User: The target is nicotinamidase: MSTSTHPIDTPTHRALLIVDVQPTFCEGGSLPVAGGNDVAHAVASFASLHRDHYDTLVTTQDWHVDPGDHFSDEPDFVDSWPPHGVAGTEEAELHPALSELYPEVTVKKGMHAAAYSGFEAVDGDDRPLAAILREYEITDVDVVGLAESHCVKATALDAVREGLTVRVLTDLTAPVTPEQGEAARAELAAAGVQLIPSSQVAQEPSGQVPGGAPGKSSGKTVREGAGEG
The starting binder is a nanobody: QVQLQESGGGLVQAGGSLRLSCAASGSDVVFNIMGWYRQAPGKLRELVAAIDVGGITKYADSVKGRFTISRDNAKNTVYLQMNSLKAEDTAVYYCNAVVMFMYDKEQYWGQGTQVTVSS

In silico complex, binder last:
């Protein structure tokens, strides 16, 4: 009963999983995805405008501490390549468009081994994403970010395996190639992932707070950080 | 689907110059590596020059100082300026483009353009 389905009266707890929105995967970065910068800005705008639809915002980052023999200052372009996604560089940070977002959870992956899925990522206390989502009692996830064909796909599929109800917001992703994107969407659909536009989320009512009175909205007071400038 | 179109080949006298171009079309794809290979009759295809999306280059020793690779990322186009051409540069020149993402790569090839250097 605790797998991926919830009774009608059980509160929905949603997280937004913002996958690998980093300069390294955008135009001007080392492994650019076409449309990557547009995705970063669209994700930032969406998350800001619709924050109240989500109990938790999560970002993932690819974060290479030891990239192995693939990187070289003198690459041969056959067995070795210029460095990319290196930990501590500006390219490996979250995209500047997300600078005002302040997610509740940030996890990193790929430090010592190949990792596509955000579920291979840990936070600063080495807690894996699945454990963090269970602590927040998350039932549903919306997945956005880069690349649709790779890290977004892998994260969404792992979320299904964790028993979550999963949606990918397709206009807030971009594939490495169109063909890989089509294949990824087919694979996601076959696994029970809903593929929807972000506008569908905007038309939904905000989530209810656990244990709260029916019909109360979860509005936020805008009093943060505006003081001392 | 990605298609690579070479242009600029032809017949040139030794000591002359040619400029090859290769434009990618048919897809909204960013290529991490673009480059040129060549194959002379009876020889294996060899790398001539490559350039990554950030401008890092590699040249074969036989062309260093004479050939210059460059790219226009906005047009998905790579260029090879070939100066001081020699008879040994005669070959079919192939455009190559590589899509890389993390641990995956895919390569695309043009159909080739003939460069013939006459003495």
């Amino acid at each position: 009963m605790s797998t991926s389905t919830h009774p009608i009266d059980t509160p929905t707890h949603r997280a937004l999983l913002i996958v690998d929105v980093q300069p390294t995967f955008c135009e001007g970065g080392s492994l650019p995805v076409a449309g990557g910068n547009d995705v970063a800005h669209a994700v930032a705008s969406f998350a800001s405008l619709h924050r109240d639809h989500y109990d938790t915002l999560v970002t993932t980052q690819d974060w290479h501490v030891d990239p192995g023999d693939h990187f070289s200052d003198e690459p041969d372009f056959v067995d070795s390549w210029p460095p990319h996604g290196v930990a501590g560089t500006e390219e490996a940070e979250l995209h500047p468009a997300l600078s005002e977002l302040y997610p509740e959870v940030t996890v990193k992956k790929g430090m010592h081994a190949a990792a596509y899925s955000g579920f291979e990522a840990v936070d600063g206390d080495d807690r894996p994403l699945a454990a963090i989502l269970r602590e927040y009692e998350i039932t549903d996830v919306d997945v956005v970010g880069l690349a649709e064909s790779h890290c977004v796909k892998a994260t969404a599929l792992d979320a299904v395996r964790e028993g979550l109800t999963v949606r990918v917001l397709t206009d807030l992703t971009a594939p490495v190639t169109p063909e890989q994107g089509e294949a990824a969407r087919a694979e996601l659909a076959a696994a029970g992932v809903q593929l929807i536009p972000s506008s569908q989320v905007a038309q939904e009512p905000s989530g209810q707070v656990p244990g709260g009175a029916p019909g109360k909205s979860s509005g936020k007071t805008v009093r943060e950080g505006a003081g001392e400038g | 689907q990605v298609q690579l179109q070479e242009s600029g080949g032809g017949l040139v006298q030794a000591g002359g110059s040619l400029r090859l171009s290769c434009a990618a079309s048919g897809s909204d794809v960013v290529f991490n590596i673009m480059g040129w290979y060549r194959q002379a009759p009876g020889k294996l295809r060899e790398l001539v020059a490559a350039i990554d999306v950030g401008g890092i280059t590699k040249y074969a020793d036989s062309v260093k100082g004479r050939f210059t690779i460059s790219r226009d990322n906005a047009k998905n186009t790579v260029y090879l300026q070939m100066n001081s051409l020699k008879a040994e540069d005669t070959a079919v020149y192939y455009c190559n483009a590589v899509v890389m993402f993390m641990y995956d790569k895919e390569q695309y090839w043009g159909q080739g353009t003939q460069v013939t250097v006459s003495s």
Where do they meet?

Advisor: Mostly on the target's loops. Numbered sequentially along each chain, the binder's CDR3 puts F101 among target F25, V33, A147, H150, C151 and V176, with M102 alongside. CDR2 lies against target F77, and CDR1 against P32, A34 and T177. All structures and outcomes here are computed, and none is measured in a lab.

User: What happens with Y to W at position 103 and E to H at position 106?

Advisor: Together they are predicted to diminish binding sharply. Binder Y103 rests on target A114 and Y116, while E106 only grazes target Q180. The new design has no reliable pose, and neither replacement can be singled out.

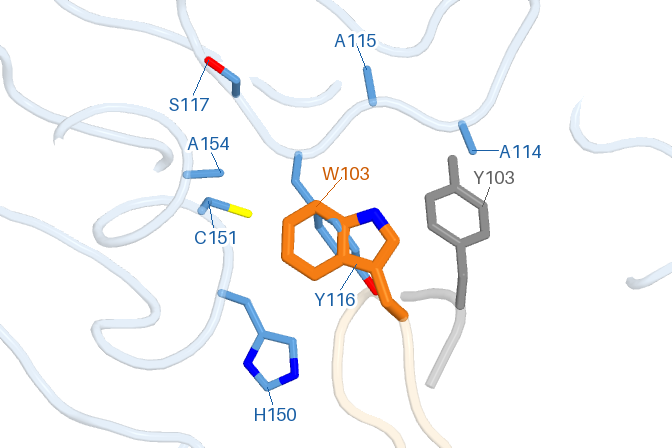
Y to W at position 103, overlaid on the earlier pose near target A114 and Y116, with old side chain gray, new orange and target blue. Throughout, dashed lines are the polar contacts of just the one model drawn; the text counts only contacts that most of the models share.

User: And M to W at position 102?

Advisor: Predicted binding diminishes greatly. Binder M102 fits against target F25, Y116 and C151, whereas W102 yields no dependable pose. A rigid double ring probably cannot fit where flexible methionine does.

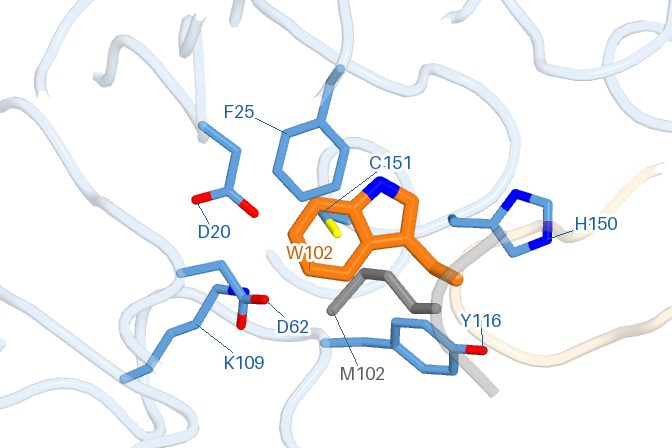
M to W at position 102, overlaid on the earlier pose near target F25, Y116 and C151.

User: What about F to W at position 101?

Advisor: This is predicted to diminish binding severely. The binder's phenyl ring fills a largely nonpolar pocket including target A147, H150 and V176. With tryptophan the pose becomes uncertain, suggesting little spare room.

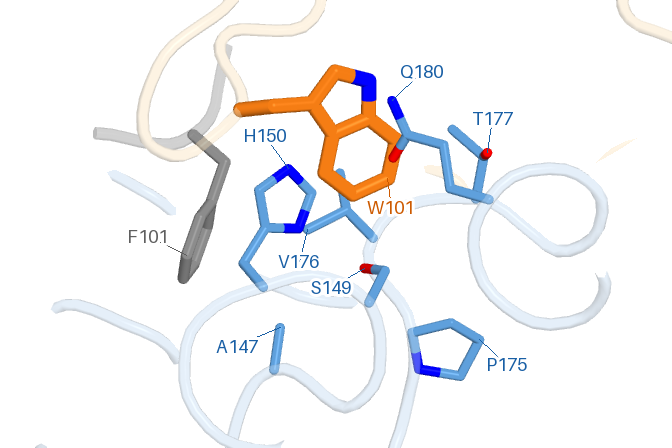
F to W at position 101, overlaid on the earlier pose near target A147, H150 and V176.

User: How does G to R at position 54 fare?

Advisor: It is predicted to boost binding, making this the best design so far. Binder G54 has no lasting contact, but arginine lies along target G29 and S30 and forms a salt bridge with E91. Its length and positive charge appear to suit that acidic neighbor.

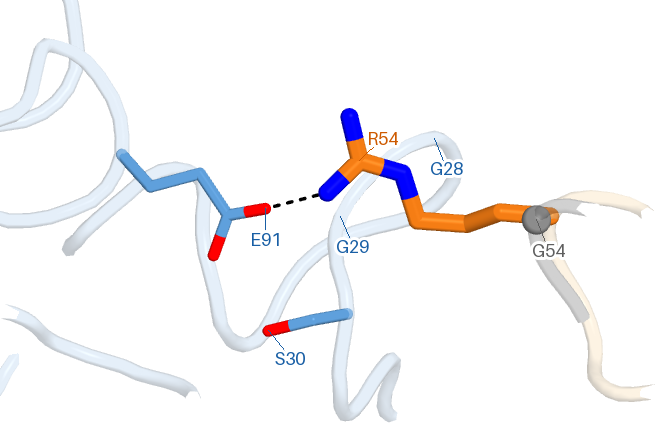
G to R at position 54, near target G29, S30 and E91.

User: Keeping R54, what does E to S at position 106 do?

Advisor: Predicted binding is essentially unchanged, so E106 stays. Serine loses the binder's faint touch on target Q180, which apparently contributes little.

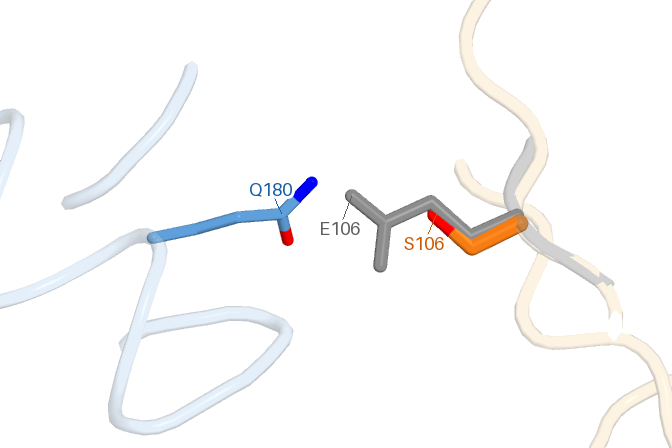
E to S at position 106, near target Q180.

User: And V to Q at position 29?

Advisor: Binding is expected to stay about level, and the replacement is not kept. Either binder side chain leans on target T177, and the amide finds no new partner.

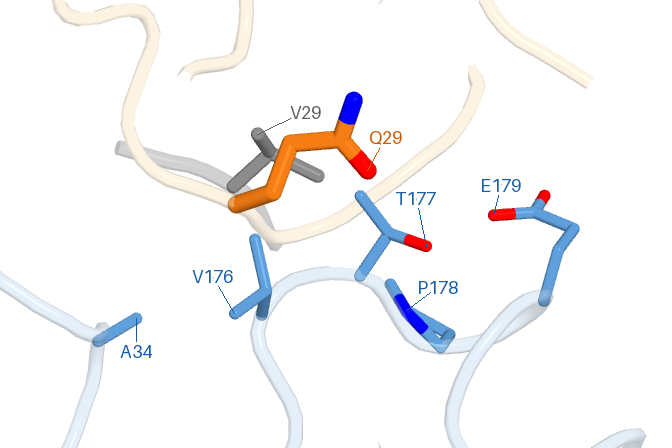
V to Q at position 29, near target T177 and E179.

User: What about D to V at position 28 with N to S at position 32?

Advisor: The pair makes little predicted difference and is set aside. Binder position 28 skims target A34 and P178 either way. In the best design so far, binder N32 only brushes target S30, L31 and P32, and serine brushes just L31, so there seems little to lose.

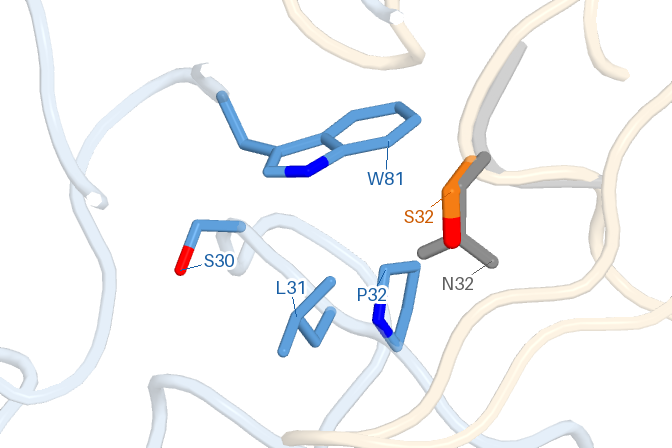
N to S at position 32, near target S30, L31 and P32.

User: How about S to Y at position 27?

Advisor: That is predicted to diminish binding. Binder S27 lightly touches target P178 and E179, while tyrosine holds no contact. Binder F31 gains target E27, P32 and A34, but binder V29 loses target T177, and V30 loses P32 and A34. The bulky ring may push CDR1 into a less favorable arrangement.

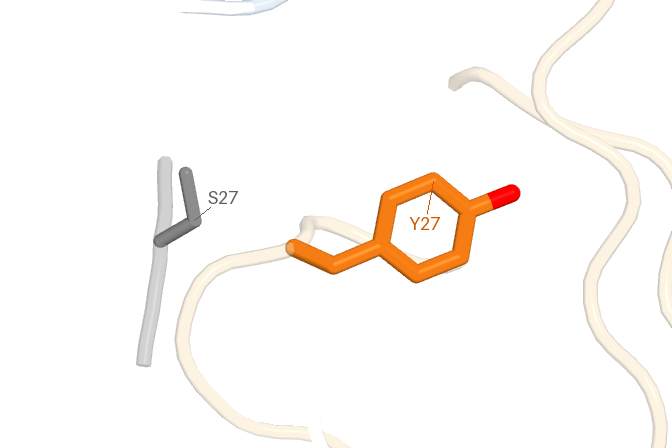
S to Y at position 27, with the old binder overlaid on the new pose and no target residue close enough to draw.

User: What does R to Q at position 54 do?

Advisor: Predicted binding diminishes, so R54 stays. Glutamine still touches target S30 but loses G29 and the E91 salt bridge. A new hydrogen bond from binder D104 to target Y116 does not compensate, which supports a role for arginine's charge and reach.

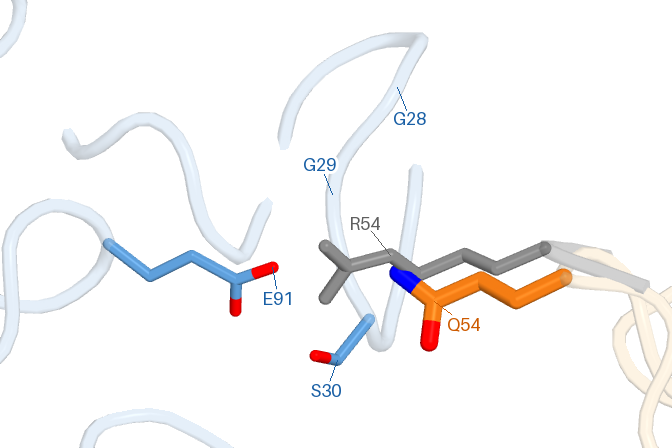
R to Q at position 54, near target G29, S30 and E91.

User: And D to G at position 52 with F to Y at position 101?

Advisor: They are predicted to diminish binding heavily. Binder D52 sits against target F77 and F101 occupies the pocket, but the new design has no trustworthy pose. The added hydroxyl may crowd the pocket, or glycine may loosen CDR2; the pair cannot separate these.

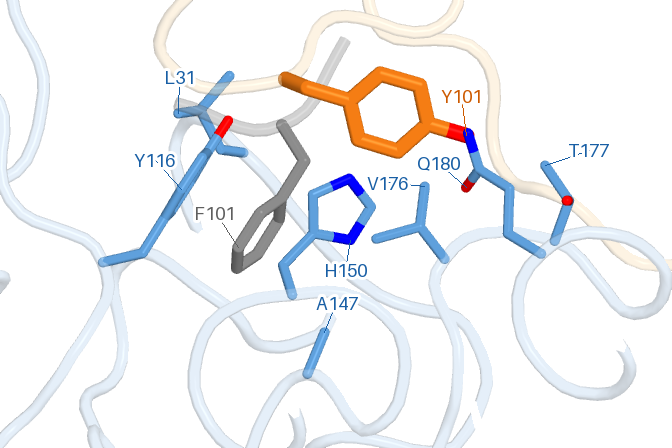
F to Y at position 101, overlaid on the earlier pose near target A147, H150 and V176.

User: What about M to R at position 100 and M to R at position 102?

Advisor: The combination is predicted to diminish binding. Binder position 100 keeps target W81 but loses L31. Binder R102 gains a salt bridge with target D62 and a hydrogen bond to the A115 backbone, yet loses C151 and approaches positively charged K109. Repulsion and lost nonpolar packing may outweigh the gains.

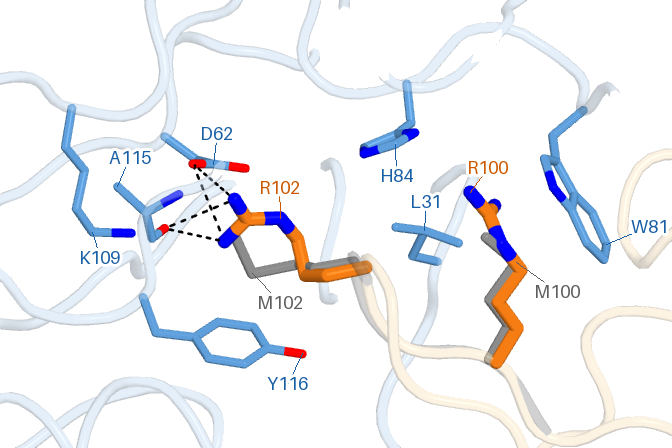
M to R at positions 100 and 102, near target L31, D62, W81 and K109.

User: How do N to Q at position 32 and F to N at position 101 fare?

Advisor: Predicted binding diminishes steeply, and no pose is convincing. Binder N32 barely meets the target to begin with, so losing the F101 ring from the pocket is the likelier cause, though it is not isolated.

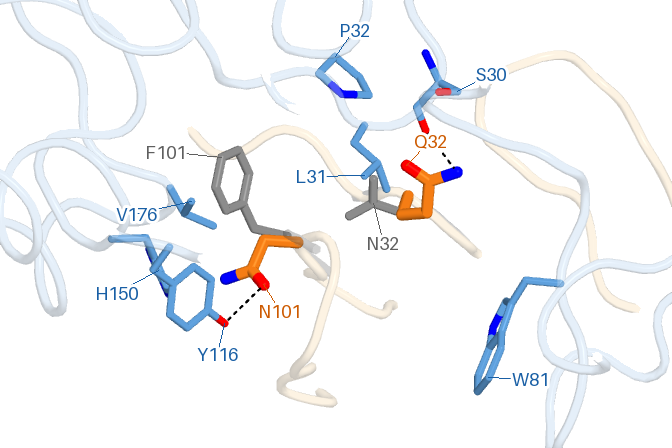
N to Q at position 32 and F to N at position 101, near target S30, P32, H150 and V176.

User: And F to Q at position 101 with D to L at position 104?

Advisor: These are predicted to diminish binding drastically, leaving the pose unresolved. The binder trades its pocket ring for a polar amide and loses the carboxylate that hydrogen-bonds to target H150. Either loss could matter.

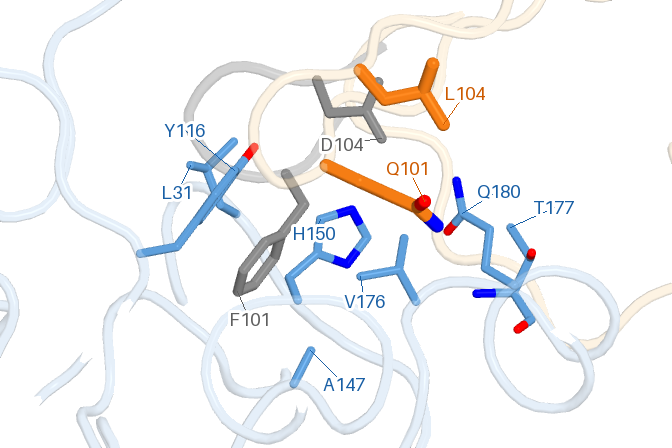
F to Q at position 101 and D to L at position 104, overlaid on the earlier pose near target Y116, H150 and V176.

User: What does V to R at position 29 do?

Advisor: A boost in binding is predicted, and this becomes the best design so far. Arginine keeps the contact with target T177 and adds a salt bridge with E179, while binder D28 settles against target P178. Since neutral glutamine makes no clear difference here, charge is the likely advantage.

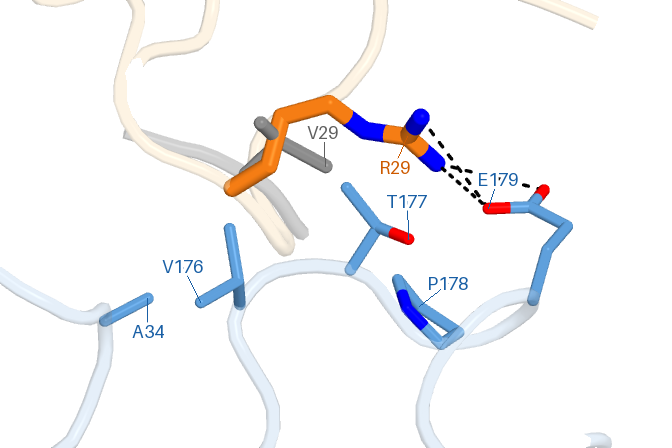
V to R at position 29, near target T177, P178 and E179.

User: With R29 and R54 in place, what about D to E at position 52?

Advisor: Predicted binding holds roughly steady, so D52 remains. Binder D52 touches target F77 and P82, and the longer glutamate keeps only F77, at no evident cost.

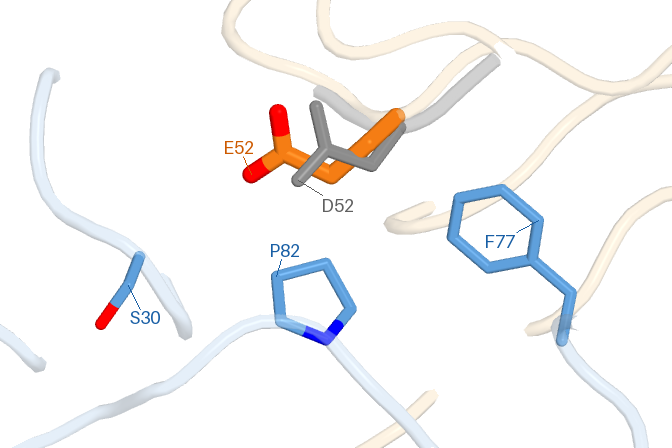
D to E at position 52, near target F77 and P82.

User: And V to I at position 30 with Y to D at position 103?

Advisor: Together they are predicted to boost binding, and both are kept. Binder I30 covers target P32, V33 and A34 as valine does, perhaps more snugly. Binder position 103 swaps packing on target A114 for a hydrogen bond to Y116. Neither replacement can take the credit alone.

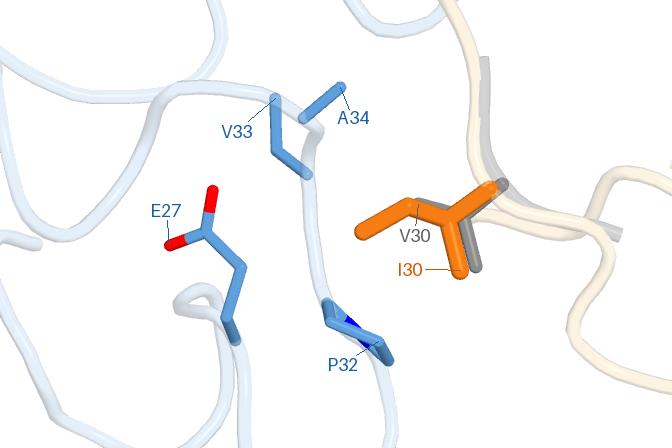
V to I at position 30, near target P32, V33 and A34.

User: Which design is best overall?

Advisor: The one carrying R29, I30, R54 and D103, predicted to bind far better than the start, with a confidently modelled interface: QVQLQESGGGLVQAGGSLRLSCAASGSDRIFNIMGWYRQAPGKLRELVAAIDVRGITKYADSVKGRFTISRDNAKNTVYLQMNSLKAEDTAVYYCNAVVMFMDDKEQYWGQGTQVTVSS

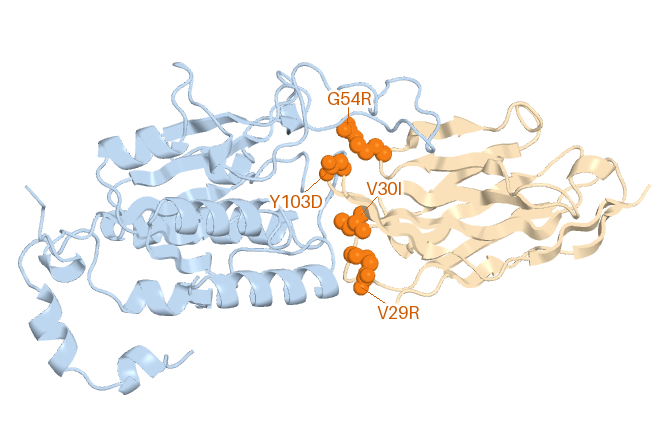
The whole final complex, with the target pale blue, the binder pale orange and side chains differing from the start as orange spheres.

User: What does this target want from a binder?

Advisor: The predictions favor a nonpolar CDR3 core: phenylalanine at 101 in the pocket, and flexible methionines at 100 and 102 against target W81 and Y116 respectively. Beside it, aspartates at binder 103 and 104 hydrogen-bond to target Y116 and H150. Binder I30 covers target P32 to A34, while binder I33 and CDR2 gather around target F77.

At the rim, they favor arginines at binder 29 and 54, reaching target E179 and E91. Binder positions 28, 32 and 106 tolerate some change, as does 52 with glutamate. They disfavor tryptophan at 101 or 102, tyrosine at 27, and arginines at 100 and 102 together. Every design that replaces binder F101, alone or in a pair, is predicted to bind far more weakly.